Supplementary Note: Sequence edits in a nanobody directed at an HTH cro/C1-type domain-containing protein

The target is an HTH cro/C1-type domain-containing protein from Actinomycetota, and the sequence shown may be one domain of it. Helix-turn-helix domains of this family are best known for binding DNA. The binder is a nanobody of 124 residues. Structures and outcomes alike are computed: they reflect how good an interface is predicted to be, and no experiment stands behind them.

Target sequence: MAKSTKVVGLDWLYRKMDEHEYSSLQAVAEACDLNRGNLYRYFTFETRPSIEVLPKLCSGLNASPLEVLTALGIQFD
Starting binder sequence: DVQLVESGGGLVQPGGSLRLSCAYSGSTLRNAAMDWYRQAPGKERELVAGISRDKGTGADSTNYADSVKGRFTISRDSAKNTVYLQMNSLKPEDTAVYYCNALWEYRYRAGMYWGQGTQVTVSS

Backbone model:
């Protein structure tokens, strides 16, 4: 089946916030040691994060690199 | 309803100082985190400094890009609905259009607003 049910972007991020009981994007940013504005821009696809951001997202959200990259809109074939 | 208006840009010599101001309006921005970004020709817009309310203490929390730490200071006067960027020891590489930015959020909704930008040029 060609259709995808993947959750990406802000929708994915909000689901992760529920999992970890983060109350806001600011709380996620603090947990990841990232700026909240840039976090928003990454997950709205306004800008691409540098490679150094990936470990911070994985650690703060307890998510695998594949999961995070998928949420950032990267397709793997 | 929502407005962000930057001012204070201009031409300055290396080593000089400028203070940028961002006046913001709209009840949506009362608790918004406020950031300064900049964009030099041919480059992506980058974070310079941010200020937000610490939920635990209620005090403002600040952060800075490494390239401006020790030279730039962000501050907020909530009574005047204004955020400032004090820029000292300016270098030619600080030349850019500087943008005020607000991110509001409520429950699982958020929005981002940009000002029009103000030009800062550091040149001999």
């Amino acid at each position: 089946m060609a259709k995808s049910t993947k959750v990406v972007g802000l929708d994915w991020l909000y689901r992760k916030m529920d999992e970890h009981e983060y109350s806001s994007l600011q709380a996620v940013a603090e947990a990841c040691d990232l700026n909240r504005g840039n976090l928003y821009r990454y997950f709205t696809f306004e800008t691409r994060p540098s490679i150094e951001v990936l470990p911070k997202l994985c650690s703060g959200l307890n998510a695998s690199p594949l999961e995070v990259l998928t949420a950032l809109g990267i397709q793997f074939d | 309803d929502v407005q962000l208006v930057e001012s204070g840009g201009g031409l300055v010599q290396p080593g000089g100082s400028l203070r940028l101001s961002c006046a913001y309006s709209g009840s949506t921005l009362r608790n918004a985190a406020m950031d300064w970004y900049r964009q030099a020709p041919g480059k992506e817009r980058e974070l310079v400094a941010g200020i937000s309310r610490d939920k635990g203490t209620g005090a403002d929390s600040t952060n800075y890009a490494d390239s401006v730490k020790g030279r730039f200071t962000i501050s907020r006067d909530s009574a005047k609905n204004t955020v400032y960027l004090q820029m000292n020891s300016l270098k030619p590489e600080d030349t850019a259009v500087y943008y005020c930015n607000a991110l509001w959020e409520y429950r699982y909704r958020a929005g981002m607003y940009w000002g029009q930008g103000t030009q800062v040029t550091v040149s001999s």

Numbering is sequential along each chain. In the starting model, the binder sits on a mostly helical face of the target, with nearby loops at the edge. CDR3 supplies much of the contact. Binder Tyr108 lies against target Tyr14, Met17 and Asp18 and hydrogen-bonds to Asp18. Binder Glu105 rests on target Ser24 and Leu25, with hydrogen bonds to the backbone of Leu25 and Gln26. Binder Leu103, Ala110 and Met112 cover target Arg36, Gly37, Tyr40 and Arg41. From CDR1, binder Ala33 lies on target Arg36 and Asp35 forms a salt bridge with it. Framework residues Tyr37, Glu44, Leu47, Asn63 and Trp114 complete the contact, mainly around target Asn35, Asn38, Arg41 and Thr47.

Each trial below edits the best design so far, called the template, and is compared with it.

Trial 1. Binding-wise, the S52Q/R109L variant is predicted to be improved, and it becomes the template. Binder Ser52, in CDR2, makes only slight contact with target Gln26 and Arg36; Gln52 settles firmly against Gln26. Binder residue 109, in CDR3, grazes target Tyr14 both as Arg and as Leu. The longer polar side chain at 52 probably suits polar Gln26, but the two edits are not separated, so neither earns the credit alone.

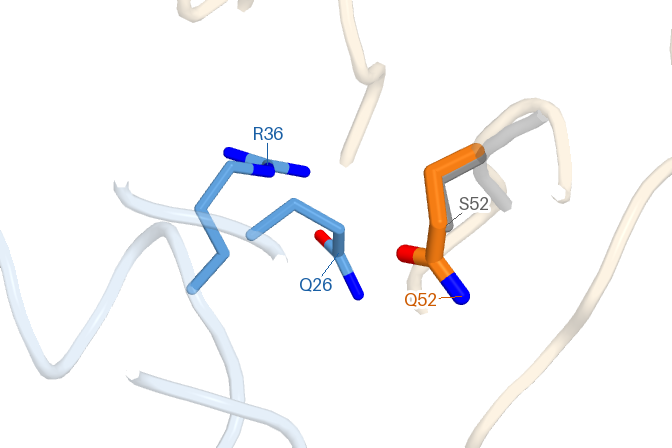
Close-up of S52Q near target Gln26 and Arg36, with the old side chain in gray, the new one in orange and the target's residues in blue. In every panel, a dashed line is a polar contact in that particular model; the text counts only contacts that most of the models share.

Trial 2. In silico, Y108F/R107K should greatly lower affinity for the target, and the template stays. Both residues are in CDR3. Binder Tyr108 lies on target Tyr14 and Met17 and hydrogen-bonds to Asp18, while Arg107 lightly meets Tyr14 and Met17. The variant has no reliable predicted pose, so its new contacts cannot be read. Phe keeps the aromatic ring but lacks the hydroxyl, which may cost the polar link to Asp18; the share due to R107K is unknown.

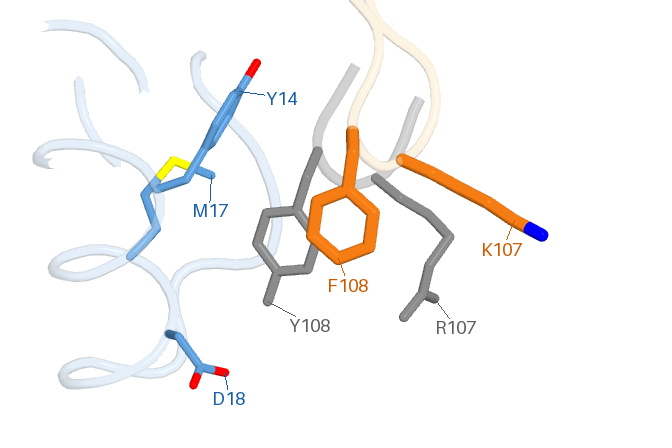
Close-up of Y108F and R107K near target Tyr14, Met17 and Asp18.

Trial 3. L103V/E105R/Y108W/A110L is expected to weaken binding severely, and the template is retained. All four edits fall in CDR3. In the template, Leu103 covers target Arg36 and Tyr40, Glu105 holds the Ser24 to Gln26 stretch, Tyr108 engages Tyr14, Met17 and Asp18, and Ala110 rests on Tyr40. The model places none of the replacements dependably. E105R turns an acid into a base, a plausible source of trouble, but four simultaneous edits leave the cause open.

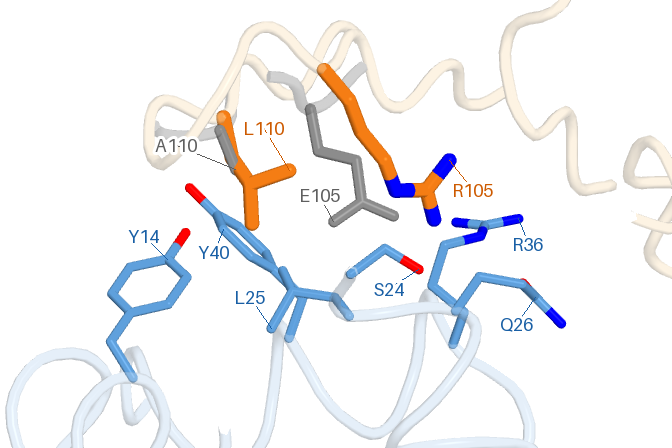
Close-up of E105R and A110L, with the variant laid onto the earlier design's pose, near target Tyr14, Ser24, Leu25, Gln26, Arg36 and Tyr40.

Trial 4. Mutant D35W/R107K; the target binding is predicted to be sharply diminished, and the template does not change. Binder Asp35, in CDR1, forms a salt bridge with target Arg36, and Arg107, in CDR3, lightly meets Tyr14 and Met17. No trustworthy pose shows what replaces them. Trp is bulky and uncharged, so it cannot pair with Arg36 as Asp does; this is a likely contributor, though R107K is present too.

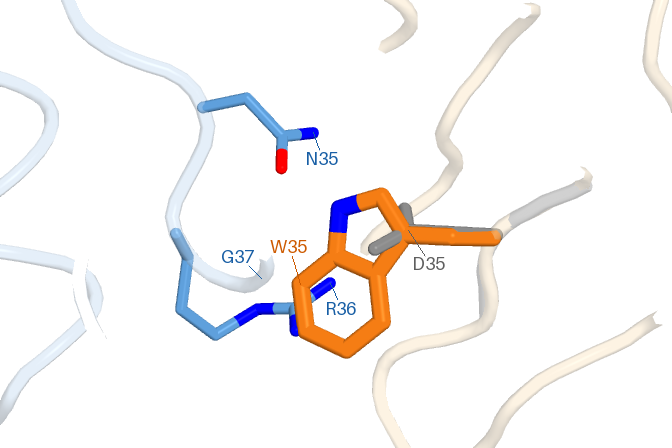
Close-up of D35W, with the variant laid onto the earlier design's pose, near target Asn35, Arg36 and Gly37.

Trial 5. Binding was evaluated computationally for M34Y, which is predicted to hurt binding badly; the template holds. Binder Met34, in CDR1, makes only marginal contact with target Arg36, and the position of Tyr34 is not predicted with confidence. This is a single edit, so the loss belongs to it. The lost contact is too slight to explain so large an effect, and the reason remains open.

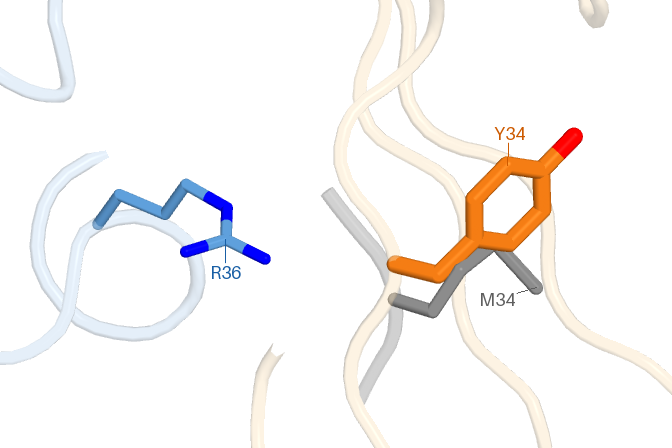
Close-up of M34Y near target Arg36.

Trial 6. If D35S/L103P/Y108K/G111A goes ahead, the template is predicted to be the better binder of the target by a wide margin, so it remains in place. The edits touch the CDR1 salt bridge from Asp35 to target Arg36, the cover that CDR3 Leu103 gives Arg36 and Tyr40, and the Tyr108 contacts with Tyr14, Met17 and Asp18. Gly111 only skims Tyr40. The variant's pose is unreliable. Ser removes a charge and Lys removes an aromatic ring, either of which could matter, but the edits cannot be ranked.

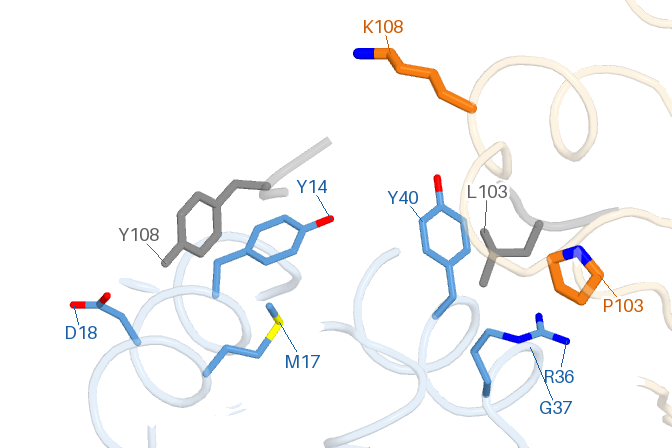
Close-up of Y108K and L103P, with the variant laid onto the earlier design's pose, near target Tyr14, Met17, Asp18, Arg36, Gly37 and Tyr40.

Trial 7. Binding-wise, the R107G/L109R variant is predicted to be heavily impaired, and the template stands. Both CDR3 residues are peripheral in the template: Arg107 lightly meets target Tyr14 and Met17, and Leu109 grazes Tyr14. The new side chains have no dependable placement. L109R restores the starting residue at 109, here alongside the loss of the Arg107 side chain. Such light contacts do not account for the size of the drop.

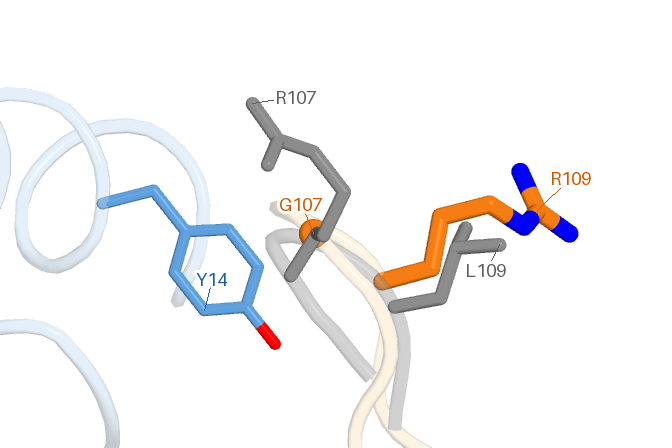
Close-up of R107G and L109R near target Tyr14.

Trial 8. In silico, Y108V should greatly lower affinity for the target, and the template is kept. Here the CDR3 tyrosine changes alone. It gives up its place on target Tyr14 and Met17 and its hydrogen bond to Asp18, and no reliable pose shows Val108 making up for them. Val is smaller, and has neither ring nor hydroxyl, which probably explains the loss. The effect can be assigned to position 108 itself.

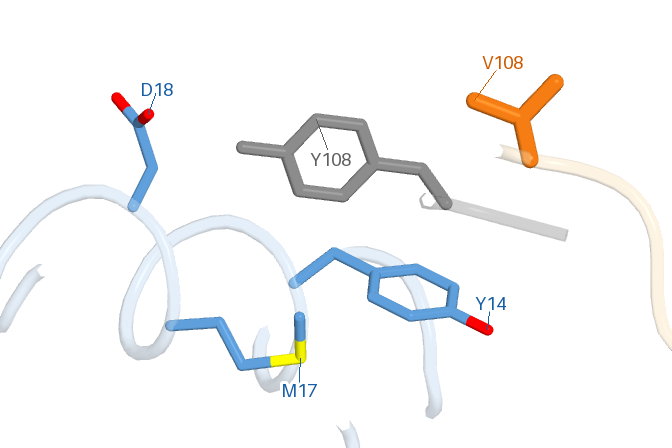
Close-up of Y108V, with the variant laid onto the earlier design's pose, near target Tyr14, Met17 and Asp18.

Trial 9. A33E/G50P is expected to weaken binding severely, and the template persists. Binder Ala33, in CDR1, lies on target Arg36; Gly50, in CDR2, has no steady target contact. Neither replacement is placed with confidence. An acid near Arg36 might look attractive on charge alone, so the contacts do not explain the result. Proline restricts the backbone, which may disturb CDR2, but the two edits are not tested apart.

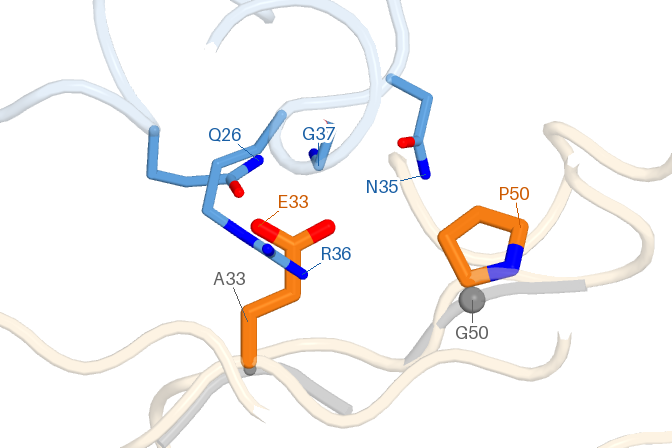
Close-up of A33E and G50P, with the variant laid onto the earlier design's pose, near target Gln26, Asn35, Arg36 and Gly37.

Trial 10. Mutant D35A/Y108L; the target binding is predicted to be sharply diminished, leaving the template as it was. The edits remove the acid that pairs with target Arg36 and the tyrosine that lies on Tyr14 and Met17 and bonds to Asp18. The resulting pose cannot be trusted. Ala and Leu are both nonpolar, so neither can replace the lost polar interactions. How the damage divides between CDR1 and CDR3 is not shown.

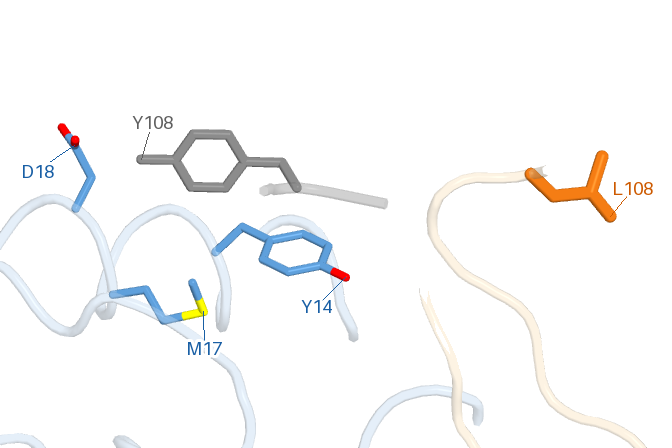
Close-up of Y108L, with the variant laid onto the earlier design's pose, near target Tyr14, Met17 and Asp18.

Trial 11. Binding was evaluated computationally for A33Y/I51H/E105H/Y108W, which is predicted to hurt binding badly; the template carries on. Ala33 lies on target Arg36, CDR2 Ile51 touches it lightly, Glu105 grips Ser24, Leu25 and Gln26, and Tyr108 engages Tyr14, Met17 and Asp18. None of the new residues has a dependable position. E105H gives up a carboxylate, a possible weakness, but no single edit can be blamed.

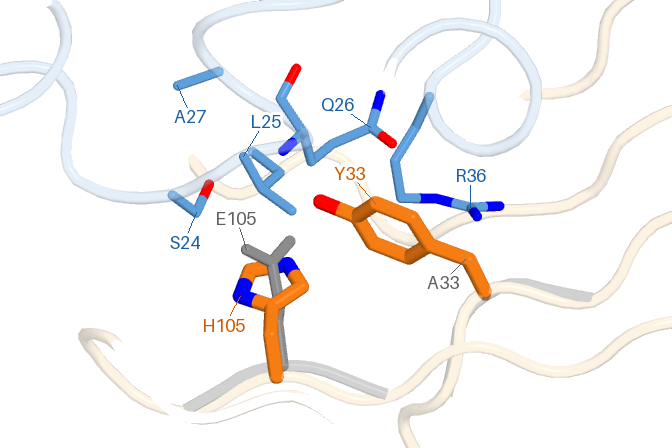
Close-up of E105H and A33Y, with the variant laid onto the earlier design's pose, near target Ser24, Leu25, Gln26, Ala27 and Arg36.

Trial 12. If A33G goes ahead, the template is predicted to be outperformed as a binder of the target, and this variant replaces it. Gly33, in CDR1, touches target Arg36 more lightly than Ala33 does, and Asp35 loses its salt bridge with Arg36. In exchange, CDR3 takes over: the backbone of Leu103 hydrogen-bonds to Arg36, and Glu105 forms a salt bridge with it. The smaller residue may leave room for this exchange, which keeps Arg36 paired with an acid.

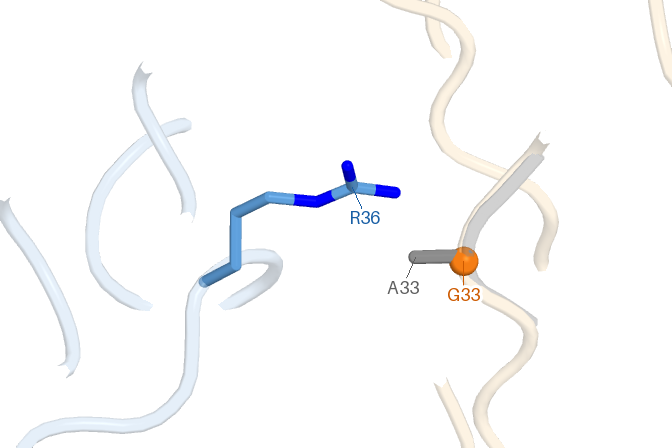
Close-up of A33G near target Arg36.

Trial 13. Binding-wise, the G111L variant is predicted to be impaired, plainly though not drastically, and the template is unchanged. Binder Gly111, in CDR3, touches target Tyr40 slightly, and Leu111 has no steady contact with the target. The added bulk therefore gains nothing visible at the interface. The loss of one faint contact is a thin explanation, and the rest of the effect is unexplained.

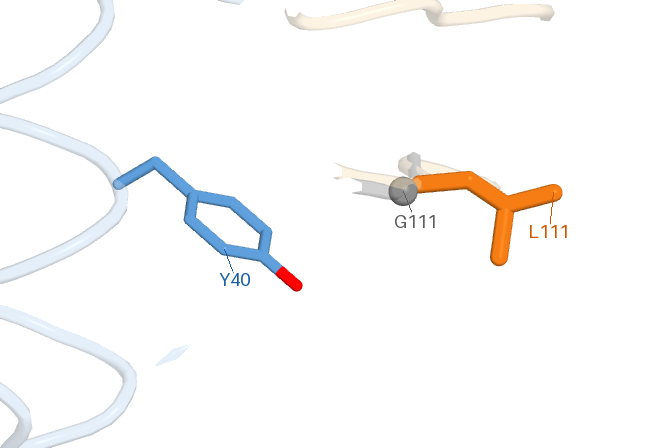
Close-up of G111L near target Tyr40.

Trial 14. In silico, A59N should not alter affinity for the target, and the template is not replaced. Binder residue 59, in CDR2, has no steady target contact as Ala or as Asn. A swap from a small nonpolar side chain to a polar one probably matters little where the target is out of reach.

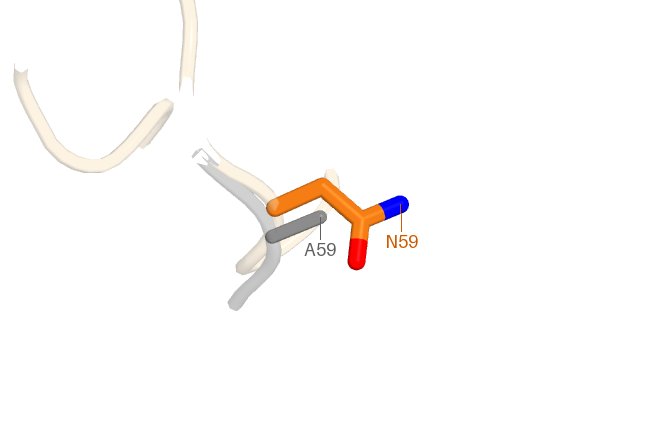
Close-up of A59N, where no target residue is close enough to be drawn.

Trial 15. E105D/G111Y is expected to weaken binding severely, and the template endures. In the template, Glu105 lies on target Ser24 and Leu25, hydrogen-bonds to the backbone of Leu25 and Gln26, and pairs with Arg36; Gly111 slightly touches Tyr40. The variant's pose is not reliable. Asp keeps the negative charge but is shorter, so it may not sustain all these contacts. G111Y adds bulk at the same time and may share the blame.

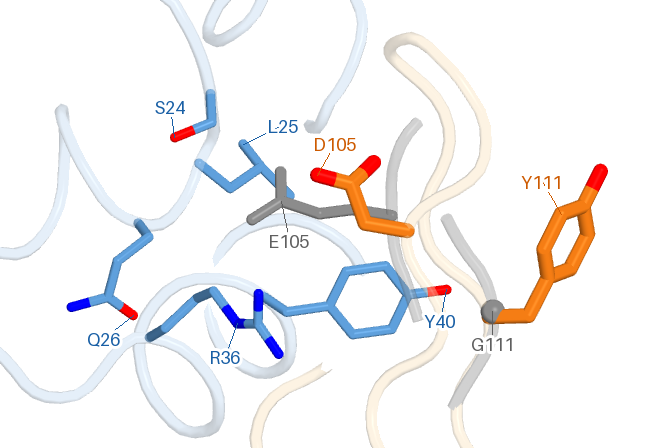
Close-up of E105D and G111Y, with the variant laid onto the earlier design's pose, near target Ser24, Leu25, Gln26, Arg36 and Tyr40.

Trial 16. Mutant Y108M; the target binding is predicted to be clearly diminished, and the template is preserved. Tyr108 lies on target Tyr14, Met17 and Asp18 and hydrogen-bonds to Asp18. Met108 keeps only the contact with Tyr14. Its flexible, nonpolar side chain can still meet an aromatic neighbor, but it lacks the hydroxyl, which likely helps explain the lost bond to Asp18. As a single edit, this again marks position 108 as important.

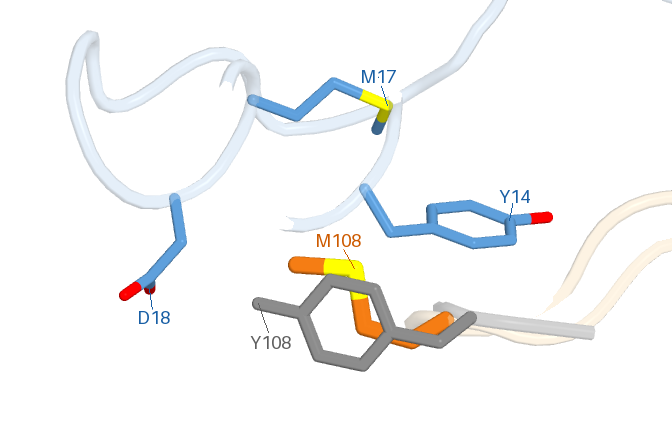
Close-up of Y108M near target Tyr14, Met17 and Asp18.

Trial 17. Binding was evaluated computationally for T28I/K55G/G56S/G111L, which is predicted to help binding, and the variant becomes the template. Residues 28, in CDR1, and 56, in CDR2, have no steady target contact before or after. Lys55 loses a faint touch on target Ser23, and Gly111 loses its slight one on Tyr40. The visible gain lies elsewhere: framework Thr62 now rests on target Asp33 and Leu34. G111L alone is predicted to be harmful in trial 13, so its companions probably offset it, but which of them does so is unknown.

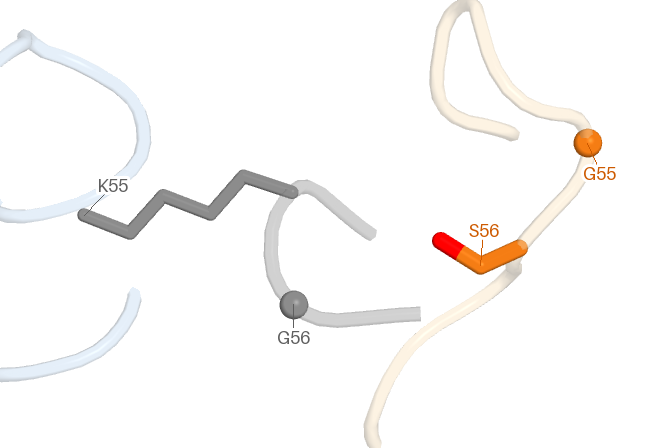
Close-up of K55G and G56S, with the old binder laid onto the new pose and no target residue close enough to be drawn.

Trial 18. If Q52D/Y106A/Y108G/L109V goes ahead, the template is predicted to be the better binder of the target by a wide margin, and it stays. The edits affect Gln52 on target Gln26, Tyr108 on Tyr14, Met17 and Asp18, and Leu109 near Tyr14; Tyr106 has no steady target contact. The new pose is unreliable. Y108G removes the whole side chain from a major contact, a likely contributor among four edits.

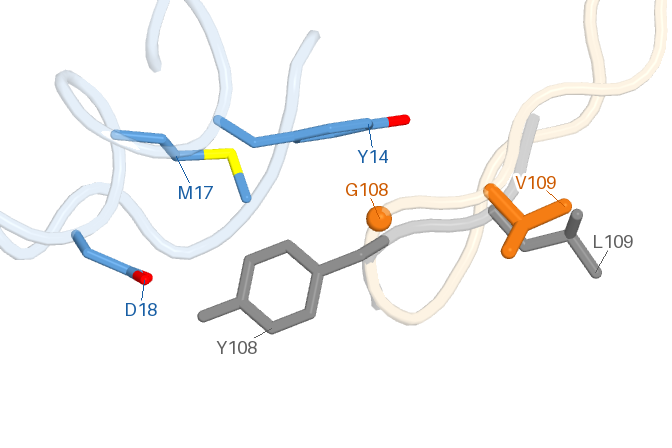
Close-up of Y108G and L109V, with the variant laid onto the earlier design's pose, near target Tyr14, Met17 and Asp18.

The overall best design is the trial 17 variant, which is predicted to be far better than the starting design. It carries T28I, A33G, S52Q, K55G, G56S, R109L and G111L.

Final binder sequence: DVQLVESGGGLVQPGGSLRLSCAYSGSILRNAGMDWYRQAPGKERELVAGIQRDGSTGADSTNYADSVKGRFTISRDSAKNTVYLQMNSLKPEDTAVYYCNALWEYRYLALMYWGQGTQVTVSS

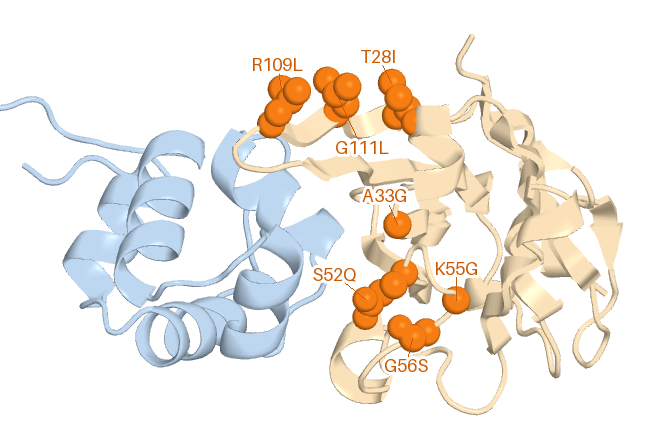
The whole final complex, with the target in pale blue, the binder in pale orange and the side chains that differ from the start shown as orange spheres.

What this target wants from a binder, as far as the predictions favor anything, is a CDR3 anchored at both ends of the helical face. At binder position 108 they favor Tyr, whose ring lies on target Tyr14 and Met17 while the side chain also hydrogen-bonds to Asp18. Val and Met each fail there as single edits, and Phe, Trp, Lys, Leu and Gly fail in company with other edits.

At position 105 the predictions favor Glu, which reaches target Ser24, Leu25 and Gln26 and, in the final design, pairs with Arg36. Arg, His and Asp all do badly there, though never alone. Target Arg36 appears to want an acidic partner; Asp35 fills that role at first and Glu105 later, so a salt bridge from Asp35 itself does not look essential in every context.

Position 33 favors a very small residue, with Gly ahead of Ala; Glu and Tyr appear only in poor combinations. Position 34 is best left as Met. Gln at 52 accompanies a gain and rests on target Gln26, but its own share is not isolated. Leu103, Ala110 and Met112 give a largely nonpolar cover over Arg36, Tyr40 and their neighbors, while framework Tyr37, Leu47, Thr62 and Trp114 support the edge. Of these, only 103 and 110 are edited, always in combinations that fare badly.

The predictions advise against trading away the ring or hydroxyl at 108, the acid at 105, or the small residue at 33. Leu at 111 needs caution, since it is unfavorable alone and acceptable only alongside other edits. Positions without target contact, such as 59, can be neutral, but trial 17 shows that edits away from the interface may still accompany a shift in how the binder sits.